An arginine projects from a helix of the target, a PaaI family thioesterase from Sphingomonas lacunae, placing a positive charge beside a patch of leucine, valine and phenylalanine. A 64-residue minibinder is modelled against this site. The structures here are computed, and each change in binding is a prediction rather than a measurement.

Target sequence: MPPYARGLDVAIDGEMDGRAVLIMPWSKKVMGRPGFFHGGAITGLLELAGLVLLRDRLALEDPTARFKPINVTTSFMRGAVERDCRAVAQVERLGRNLANISAIAWQDSPDKPIASAQLAYRIRRGG

Starting binder: MSLEEELDELADEIAKFASKSKGKKLDKAFILAAILWIAADSMDEEDQKEVLKDGKEEYKELKQ

Predicted complex (target, then binder):
């Protein structure tokens, strides 16, 4: 079972320039090798940041919009140790049916990310 | 109905519930819907079954 799937402890904790910041606390549920987050948990956090950003951007225009991930490319830069991880996403392109989103995750500072992702989502409306 | 379809349908239902909610309940409901969408698209059947089971249980708690 992927650890991040049991990470229903992910929450919104603040904002960065109007973009929701997500937090994933450390727990054994998200452990990969001893002392470190599972890579799948970090990728999941990055994907969730993208979906929350899209919801926030589209909620007033179309609250029935749904978003389906098409592609995720993750670059891991540092091992994520036994502390909280945060993530924030940014719109690179927002079309009618497709969004390209970038996201970063960090523990110490967003200037020293542990991982980044390029994300593509299909947008379906009126469902 | 396939596990992928069950996950998508539950996620869509929870997202609609979230749109009628406010504050922390809105956030929790949407994050749950998002997890289910990701599971439908990206997880194998064993993990999908577990996420679907947990998601139904969490959703019942959110509606209380």
């Amino acid at each position: 079972m992927p650890p991040y799937a049991r990470g229903l402890d992910v929450a919104i904790d603040g904002e960065m320039d109007g973009r929701a910041v997500l937090i994933m606390p450390w727990s054994k549920k998200v452990m990969g090798r001893p002392g470190f987050f599972h890579g799948g948990a970090i990728t999941g956090l990055l994907e969730l940041a993208g979906l929350v950003l899209l919801r926030d951007r589209l909620a007033l225009e179309d609250p029935t919009a749904r978003f389906k991930p098409i592609n995720v490319t993750t670059s891991f830069m540092r091992g994520a140790v036994e502390r909280d991880c945060r993530a924030v996403a940014q719109v690179e392109r927002l079309g009618r049916n497709l969004a390209n989103i970038s996201a970063i995750a960090w523990q110490d500072s967003p200037d020293k990310p542990i991982a980044s992702a390029q994300l593509a989502y299909r947008i379906r409306r009126g469902g | 109905m396939s596990l992928e379809e069950e996950l998508d349908e539950l996620a869509d239902e929870i997202a609609k519930f979230a749109s009628k909610s406010k504050g922390k309940k809105l956030d929790k409901a949407f994050i749950l819907a998002a997890i289910l969408w990701i599971a439908a698209d990206s997880m194998d059947e064993e993990d999908q079954k577990e996420v679907l089971k947990d998601g139904k249980e969490e959703y019942k708690e959110l509606k209380q």

The binder's second helix lies across the patch, flanked by its first and third helices. Each step makes one or more swaps in the current lead, the best design so far, and is compared with it.

Problem: What happens when the binder's Trp37, in the second helix, goes to Val and Met43, in the following loop, goes to Phe?

Solution: Computed binding holds about level, so the starting design stays. Val37 trades the target's Arg66 for Leu51 and Pro69, while Phe43 keeps methionine's contacts with the target's Pro2, Tyr4 and Ala5. Elsewhere, binder Asp27 loses its salt bridge to target Arg55 and binder Asp41 reaches Pro69, among other shifts. Gains and losses may cancel.

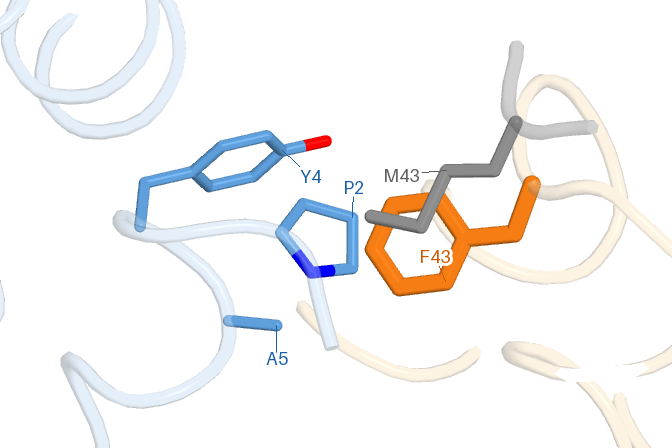
Met43 to Phe beside target Pro2, Tyr4 and Ala5, with the old side chain gray, the new one orange and target residues blue. Dashes in these pictures mark polar contacts in a single prediction; a bond that most other predictions lack is treated as absent in the text.

Problem: How does the binder fare with Phe30 to Leu, in the second helix?

Solution: It is expected to be a much weaker binder. Phe30 rests against the target's Leu51, Val52, Arg55 and Phe67, but with leucine no reliable pose emerges. Leucine is also hydrophobic, so the ring's size and flat shape probably matter.

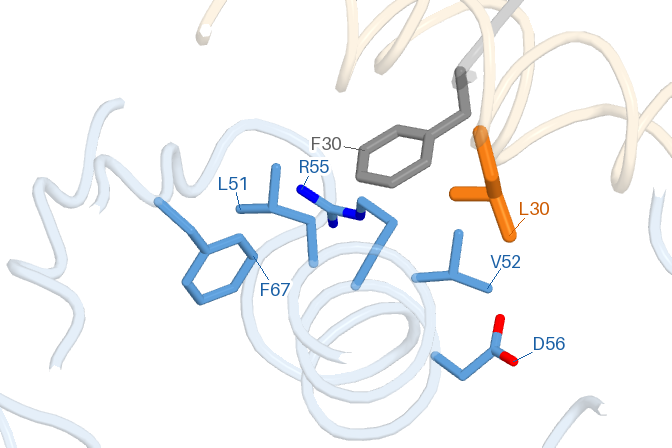
Phe30 to Leu, with target Leu51, Val52, Arg55 and Phe67.

Problem: What follows from pairing Phe30 to Val with Ile35 to Leu in that helix?

Solution: Computed binding goes down sharply, and the binder cannot be placed with confidence. Ile35 normally meets the target's Leu8 and Leu48. Losing the ring at 30 could be enough to explain the result, so Leu35 cannot be judged separately.

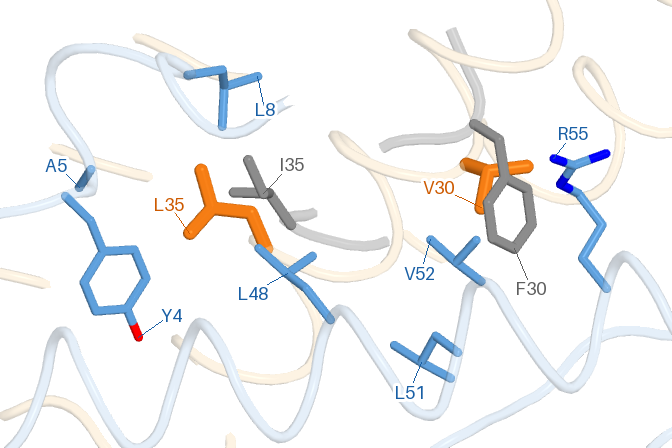
Phe30 to Val and Ile35 to Leu, with target Leu8, Leu48, Leu51 and Val52.

Problem: What is the effect of Phe30 to Gly in the binder?

Solution: The swap is computed to be highly unfavorable, and the pose is uncertain. Glycine offers no side chain to the target's hydrophobic patch, and its flexibility may also loosen the helix.

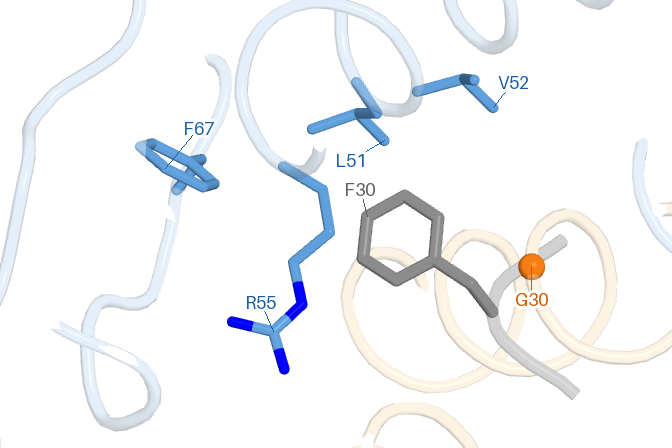
Phe30 to Gly, with target Leu51, Val52, Arg55 and Phe67.

Problem: What comes of Leu26 to Arg in the binder's second helix, together with Asp54 to Glu in its third?

Solution: Computed binding goes up greatly, and this design becomes the current lead. Arg26 lies against the target's Arg55, as leucine did, despite the shared positive charge. Arginines can stack their flat ends, especially with acidic groups nearby. The longer Glu54 reaches target Arg6, whereas Asp54 had no lasting contact. Binder Ile35 also gains target Tyr4, and binder Asp41 gains Pro69. The credit cannot be divided between the swaps.

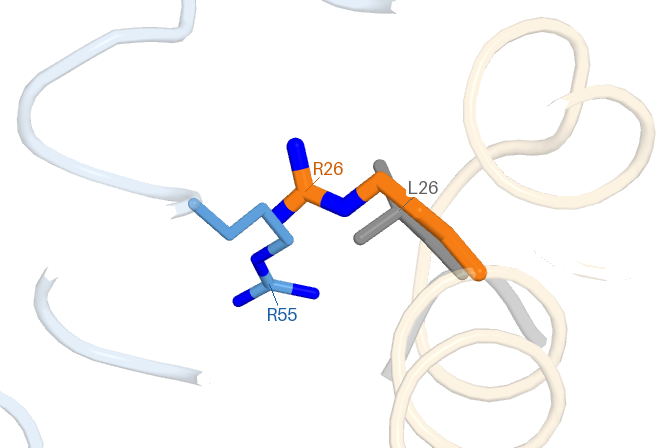
Leu26 to Arg, beside target Arg55.

Problem: How does the current lead respond to Asp27 to Gln, in its second helix?

Solution: A far weaker binder is expected, with no dependable pose. Asp27 touches the target's Ile12 and forms a salt bridge with Arg55. Glutamine can hydrogen bond but is longer and neutral, which suggests that a short acidic group suits this spot.

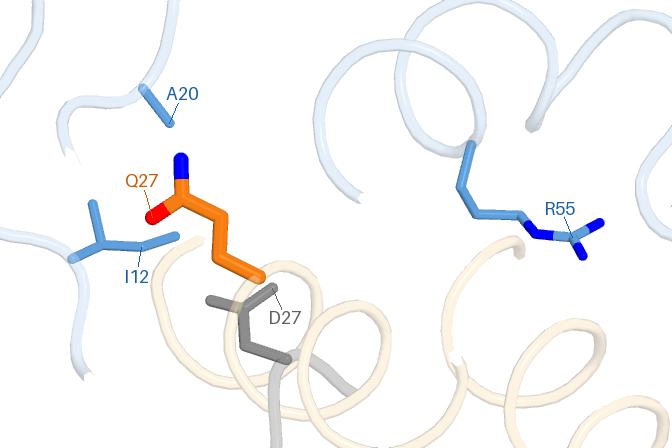
Asp27 to Gln, with target Ile12, Ala20 and Arg55.

Problem: What does Ala34 to Gly do in the binder's second helix?

Solution: Computed binding is essentially unchanged, and the swap is not kept. Alanine's methyl group sits on the target's Leu51, while glycine only grazes Leu48 and Leu51. The methyl apparently contributes little.

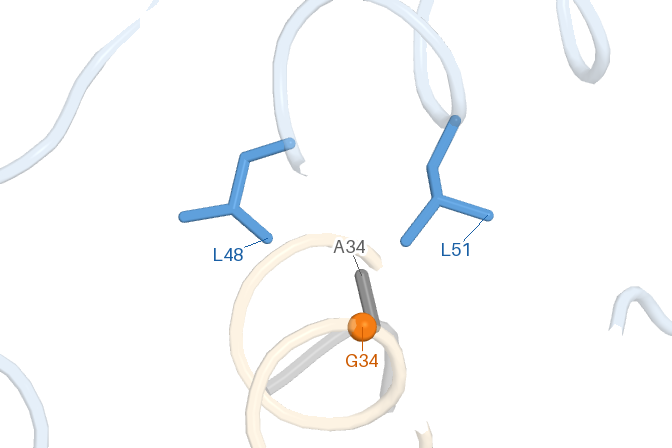
Ala34 to Gly, with target Leu48 and Leu51.

Problem: Where does Leu32 to Pro, in the same helix, leave the binder?

Solution: Computed binding goes down. Neither side chain has a steady contact with the target, yet binder Ile31 loses target Ala11 and binder Glu54 loses target Arg6. Proline cannot donate a backbone hydrogen bond, so it may distort the helix and displace other residues.

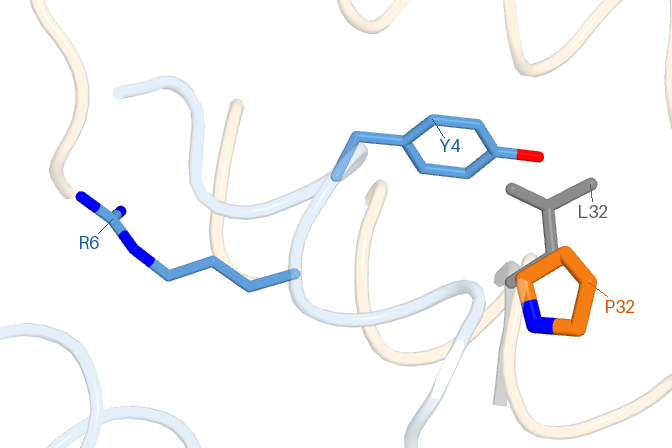
Leu32 to Pro, with target Tyr4 and Arg6.

Problem: What is the result of Asp27 to Met in the binder?

Solution: This is computed to be strongly unfavorable, and no convincing complex forms in the model. Methionine might suit the target's Ile12, but it cannot form a salt bridge with Arg55. Like glutamine, it adds length and removes charge, and either could be the cause.

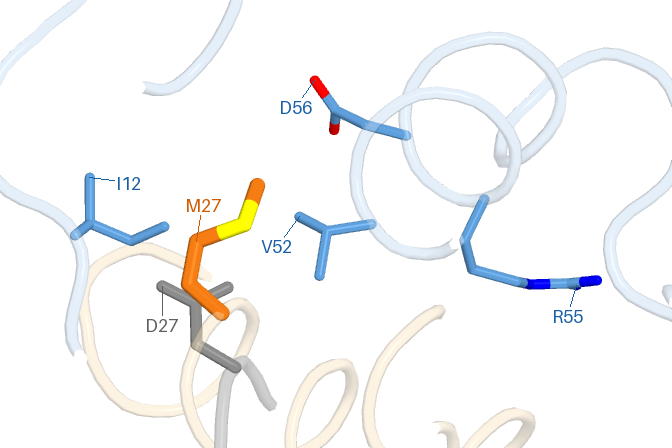
Asp27 to Met, with target Ile12, Val52, Arg55 and Asp56.

Problem: How do Asp8 to Asn, in the binder's first helix, and Phe30 to Tyr act together?

Solution: Computed binding goes down steeply. Asn8 gives up the salt bridge to the target's Lys68 and touches Arg66 instead. Tyr30 keeps Arg55 but loses Leu51, Val52 and Phe67, perhaps because its hydroxyl fits poorly among nonpolar groups. Binder Asp27 also loses its salt bridge. Either swap could be responsible.

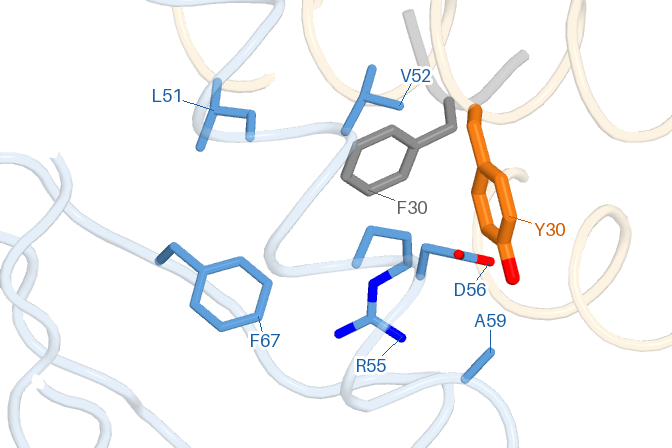
Phe30 to Tyr, with target Leu51, Val52, Arg55 and Phe67.

Problem: What happens when the binder takes both Asp8 to Ser and Leu32 to Glu?

Solution: The design is expected to be a much weaker binder, and its placement is unreliable. Serine lacks the charge that paired with the target's Lys68. Leu32 has no regular target contact but may support the binder's fold, which glutamate could upset. These effects cannot be separated.

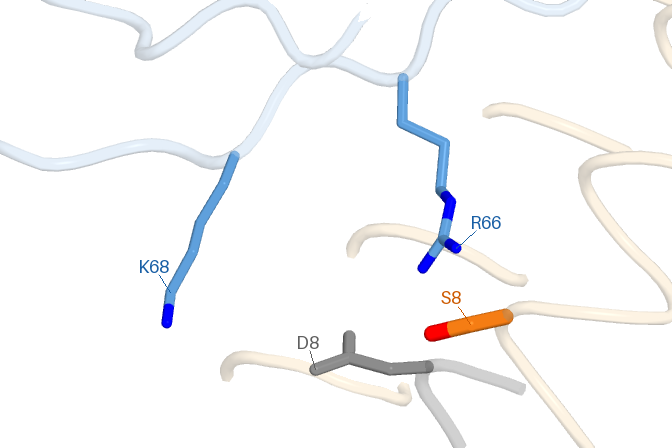
Asp8 to Ser, with target Arg66 and Lys68.

Problem: How does Ser19 to Gln, in the binder's first helix, turn out?

Solution: It is computed to be unfavorable. Both side chains lie against Pro63 in a target loop, so the contacts do not explain the decline.

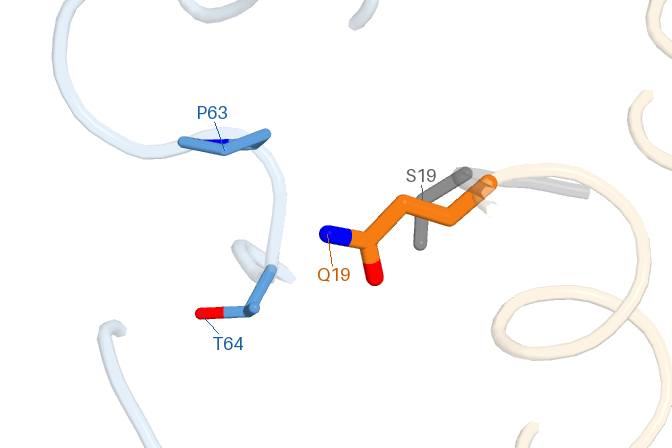
Ser19 to Gln, with target Pro63 and Thr64.

Problem: What does the binder's second helix make of Ile38 to Phe?

Solution: Computed binding goes down by a wide margin, with no trustworthy pose. Ile38 nestles against the target's Glu47, Leu48 and Leu51. The space there is probably too tight for a rigid aromatic ring.

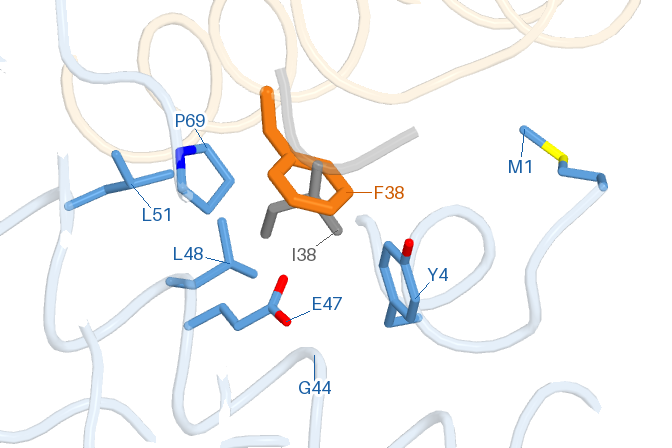
Ile38 to Phe, with target Tyr4, Glu47, Leu48 and Leu51.

Problem: What follows from Asp12 to Thr in the binder's first helix?

Solution: A far weaker binder is expected, and the model finds no settled arrangement. Asp12 lies against the target's Arg66 and can form a salt bridge with it. Threonine removes the charge, and its branched side chain is poorly suited to helices. Both may contribute.

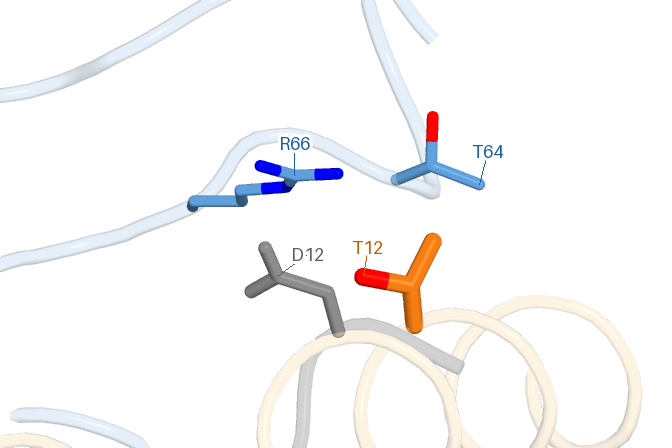
Asp12 to Thr, with target Thr64 and Arg66.

Problem: How does the binder fare with Ala34 to Gln plus Trp37 to Val?

Solution: The pair is computed to be very unfavorable, leaving the pose in doubt. Ala34 faces the target's Leu51, and Trp37 covers Arg66 and Phe67 in the current lead. Val37 was tolerated earlier, so crowding by the polar Gln34 is a plausible cause, though that earlier design differed at other positions too.

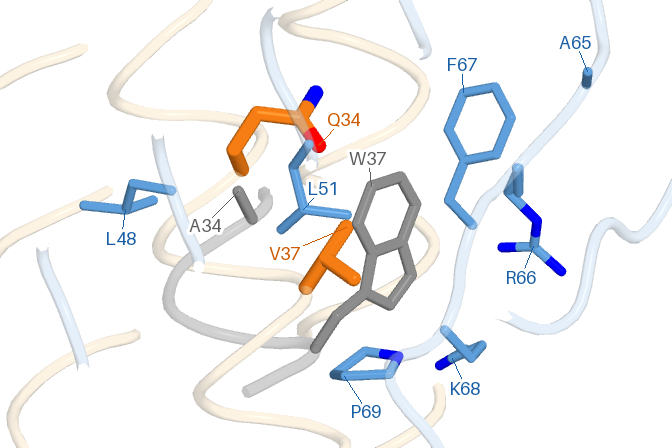
Ala34 to Gln and Trp37 to Val, with target Leu48, Leu51, Arg66 and Phe67.

Problem: What is the effect of Met43 to Gln in the binder's loop?

Solution: Computed binding goes down. In the current lead, Met43 only brushes the target's Pro2, and glutamine makes no lasting contact. So small a loss explains little, though the earlier tolerance of phenylalanine hints at a preference for nonpolar side chains.

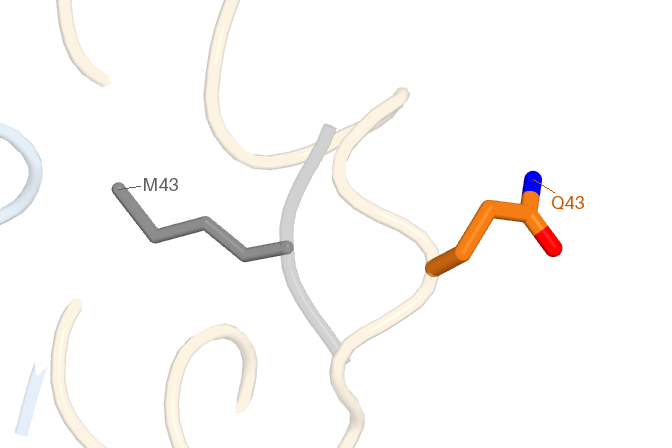
Met43 to Gln, with the old binder laid onto the new pose and no target residue near enough to draw.

Problem: What comes of Asp41 to Ala, toward the end of the binder's second helix?

Solution: The design is expected to be a stronger binder and becomes the current lead. Both residues touch the target's Pro69. Alanine probably spares the cost of shielding a charge from water beside that nonpolar ring, and it also favors helices.

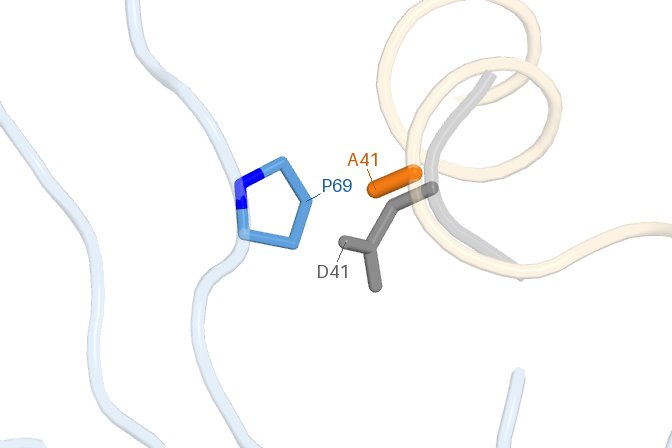
Asp41 to Ala, beside target Pro69.

Problem: With Arg26, Ala41 and Glu54 in the binder, what does Phe30 to Leu do?

Solution: Computed binding again goes down heavily. Leu30 keeps the target's Val52 and Arg55 but misses Leu51 and Phe67. Binder Arg26 and Asp27 also lose their pairings with Arg55, suggesting that the ring helps hold this whole region in place.

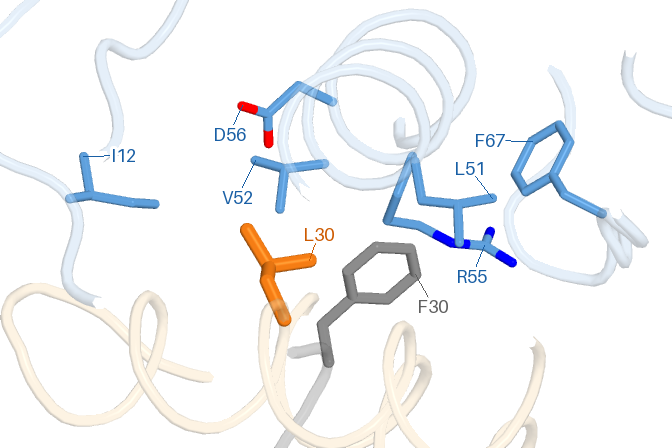
Phe30 to Leu, with target Leu51, Val52, Arg55 and Phe67.

Problem: How does Glu57 to Asp, in the binder's third helix, affect the design?

Solution: The swap is computed to be about neutral and is not kept. The charge is conserved, and neither side chain makes a steady contact with the target.

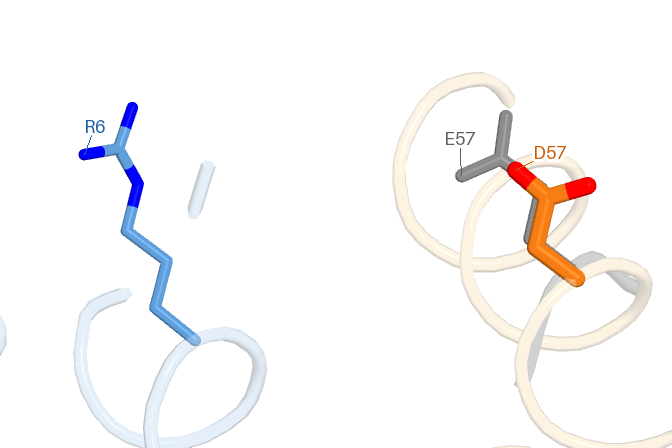
Glu57 to Asp, with target Arg6.

The best design overall carries Leu26 to Arg, Asp41 to Ala and Asp54 to Glu, and is expected to be a much stronger binder than the start.

Final binder: MSLEEELDELADEIAKFASKSKGKKRDKAFILAAILWIAAASMDEEDQKEVLKEGKEEYKELKQ

Its interface is predicted with confidence. Binder Arg26 here forms a salt bridge with target Asp56, which may offset its closeness to Arg55, while binder Glu54 no longer shows a steady contact.

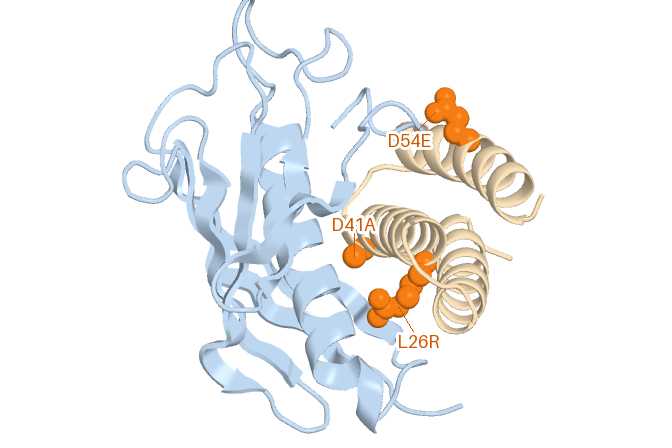
The whole final complex, with the target pale blue, the binder pale orange and side chains that differ from the start as orange spheres.

Against this target, the predictions favor a binder with phenylalanine at 30, covering the target's Leu51, Val52, Arg55 and Phe67, and isoleucine at 38 against Glu47, Leu48 and Leu51. Around that core they favor aspartates at binder positions 27 and 12, facing target Arg55 and Arg66, and probably at 8, facing Lys68. Binder Ile31, Ile35 and Trp37 extend the packing, though none is tested alone.

Elsewhere in the binder, they favor alanine at 41, a small residue at 34, serine over glutamine at 19, a nonpolar residue at 43, and Arg26 with Glu54 as a pair. They disfavor shrinking the side chain at 30, adding a ring at 38, neutralizing the aspartates that face the target's basic residues, and putting proline in the central helix.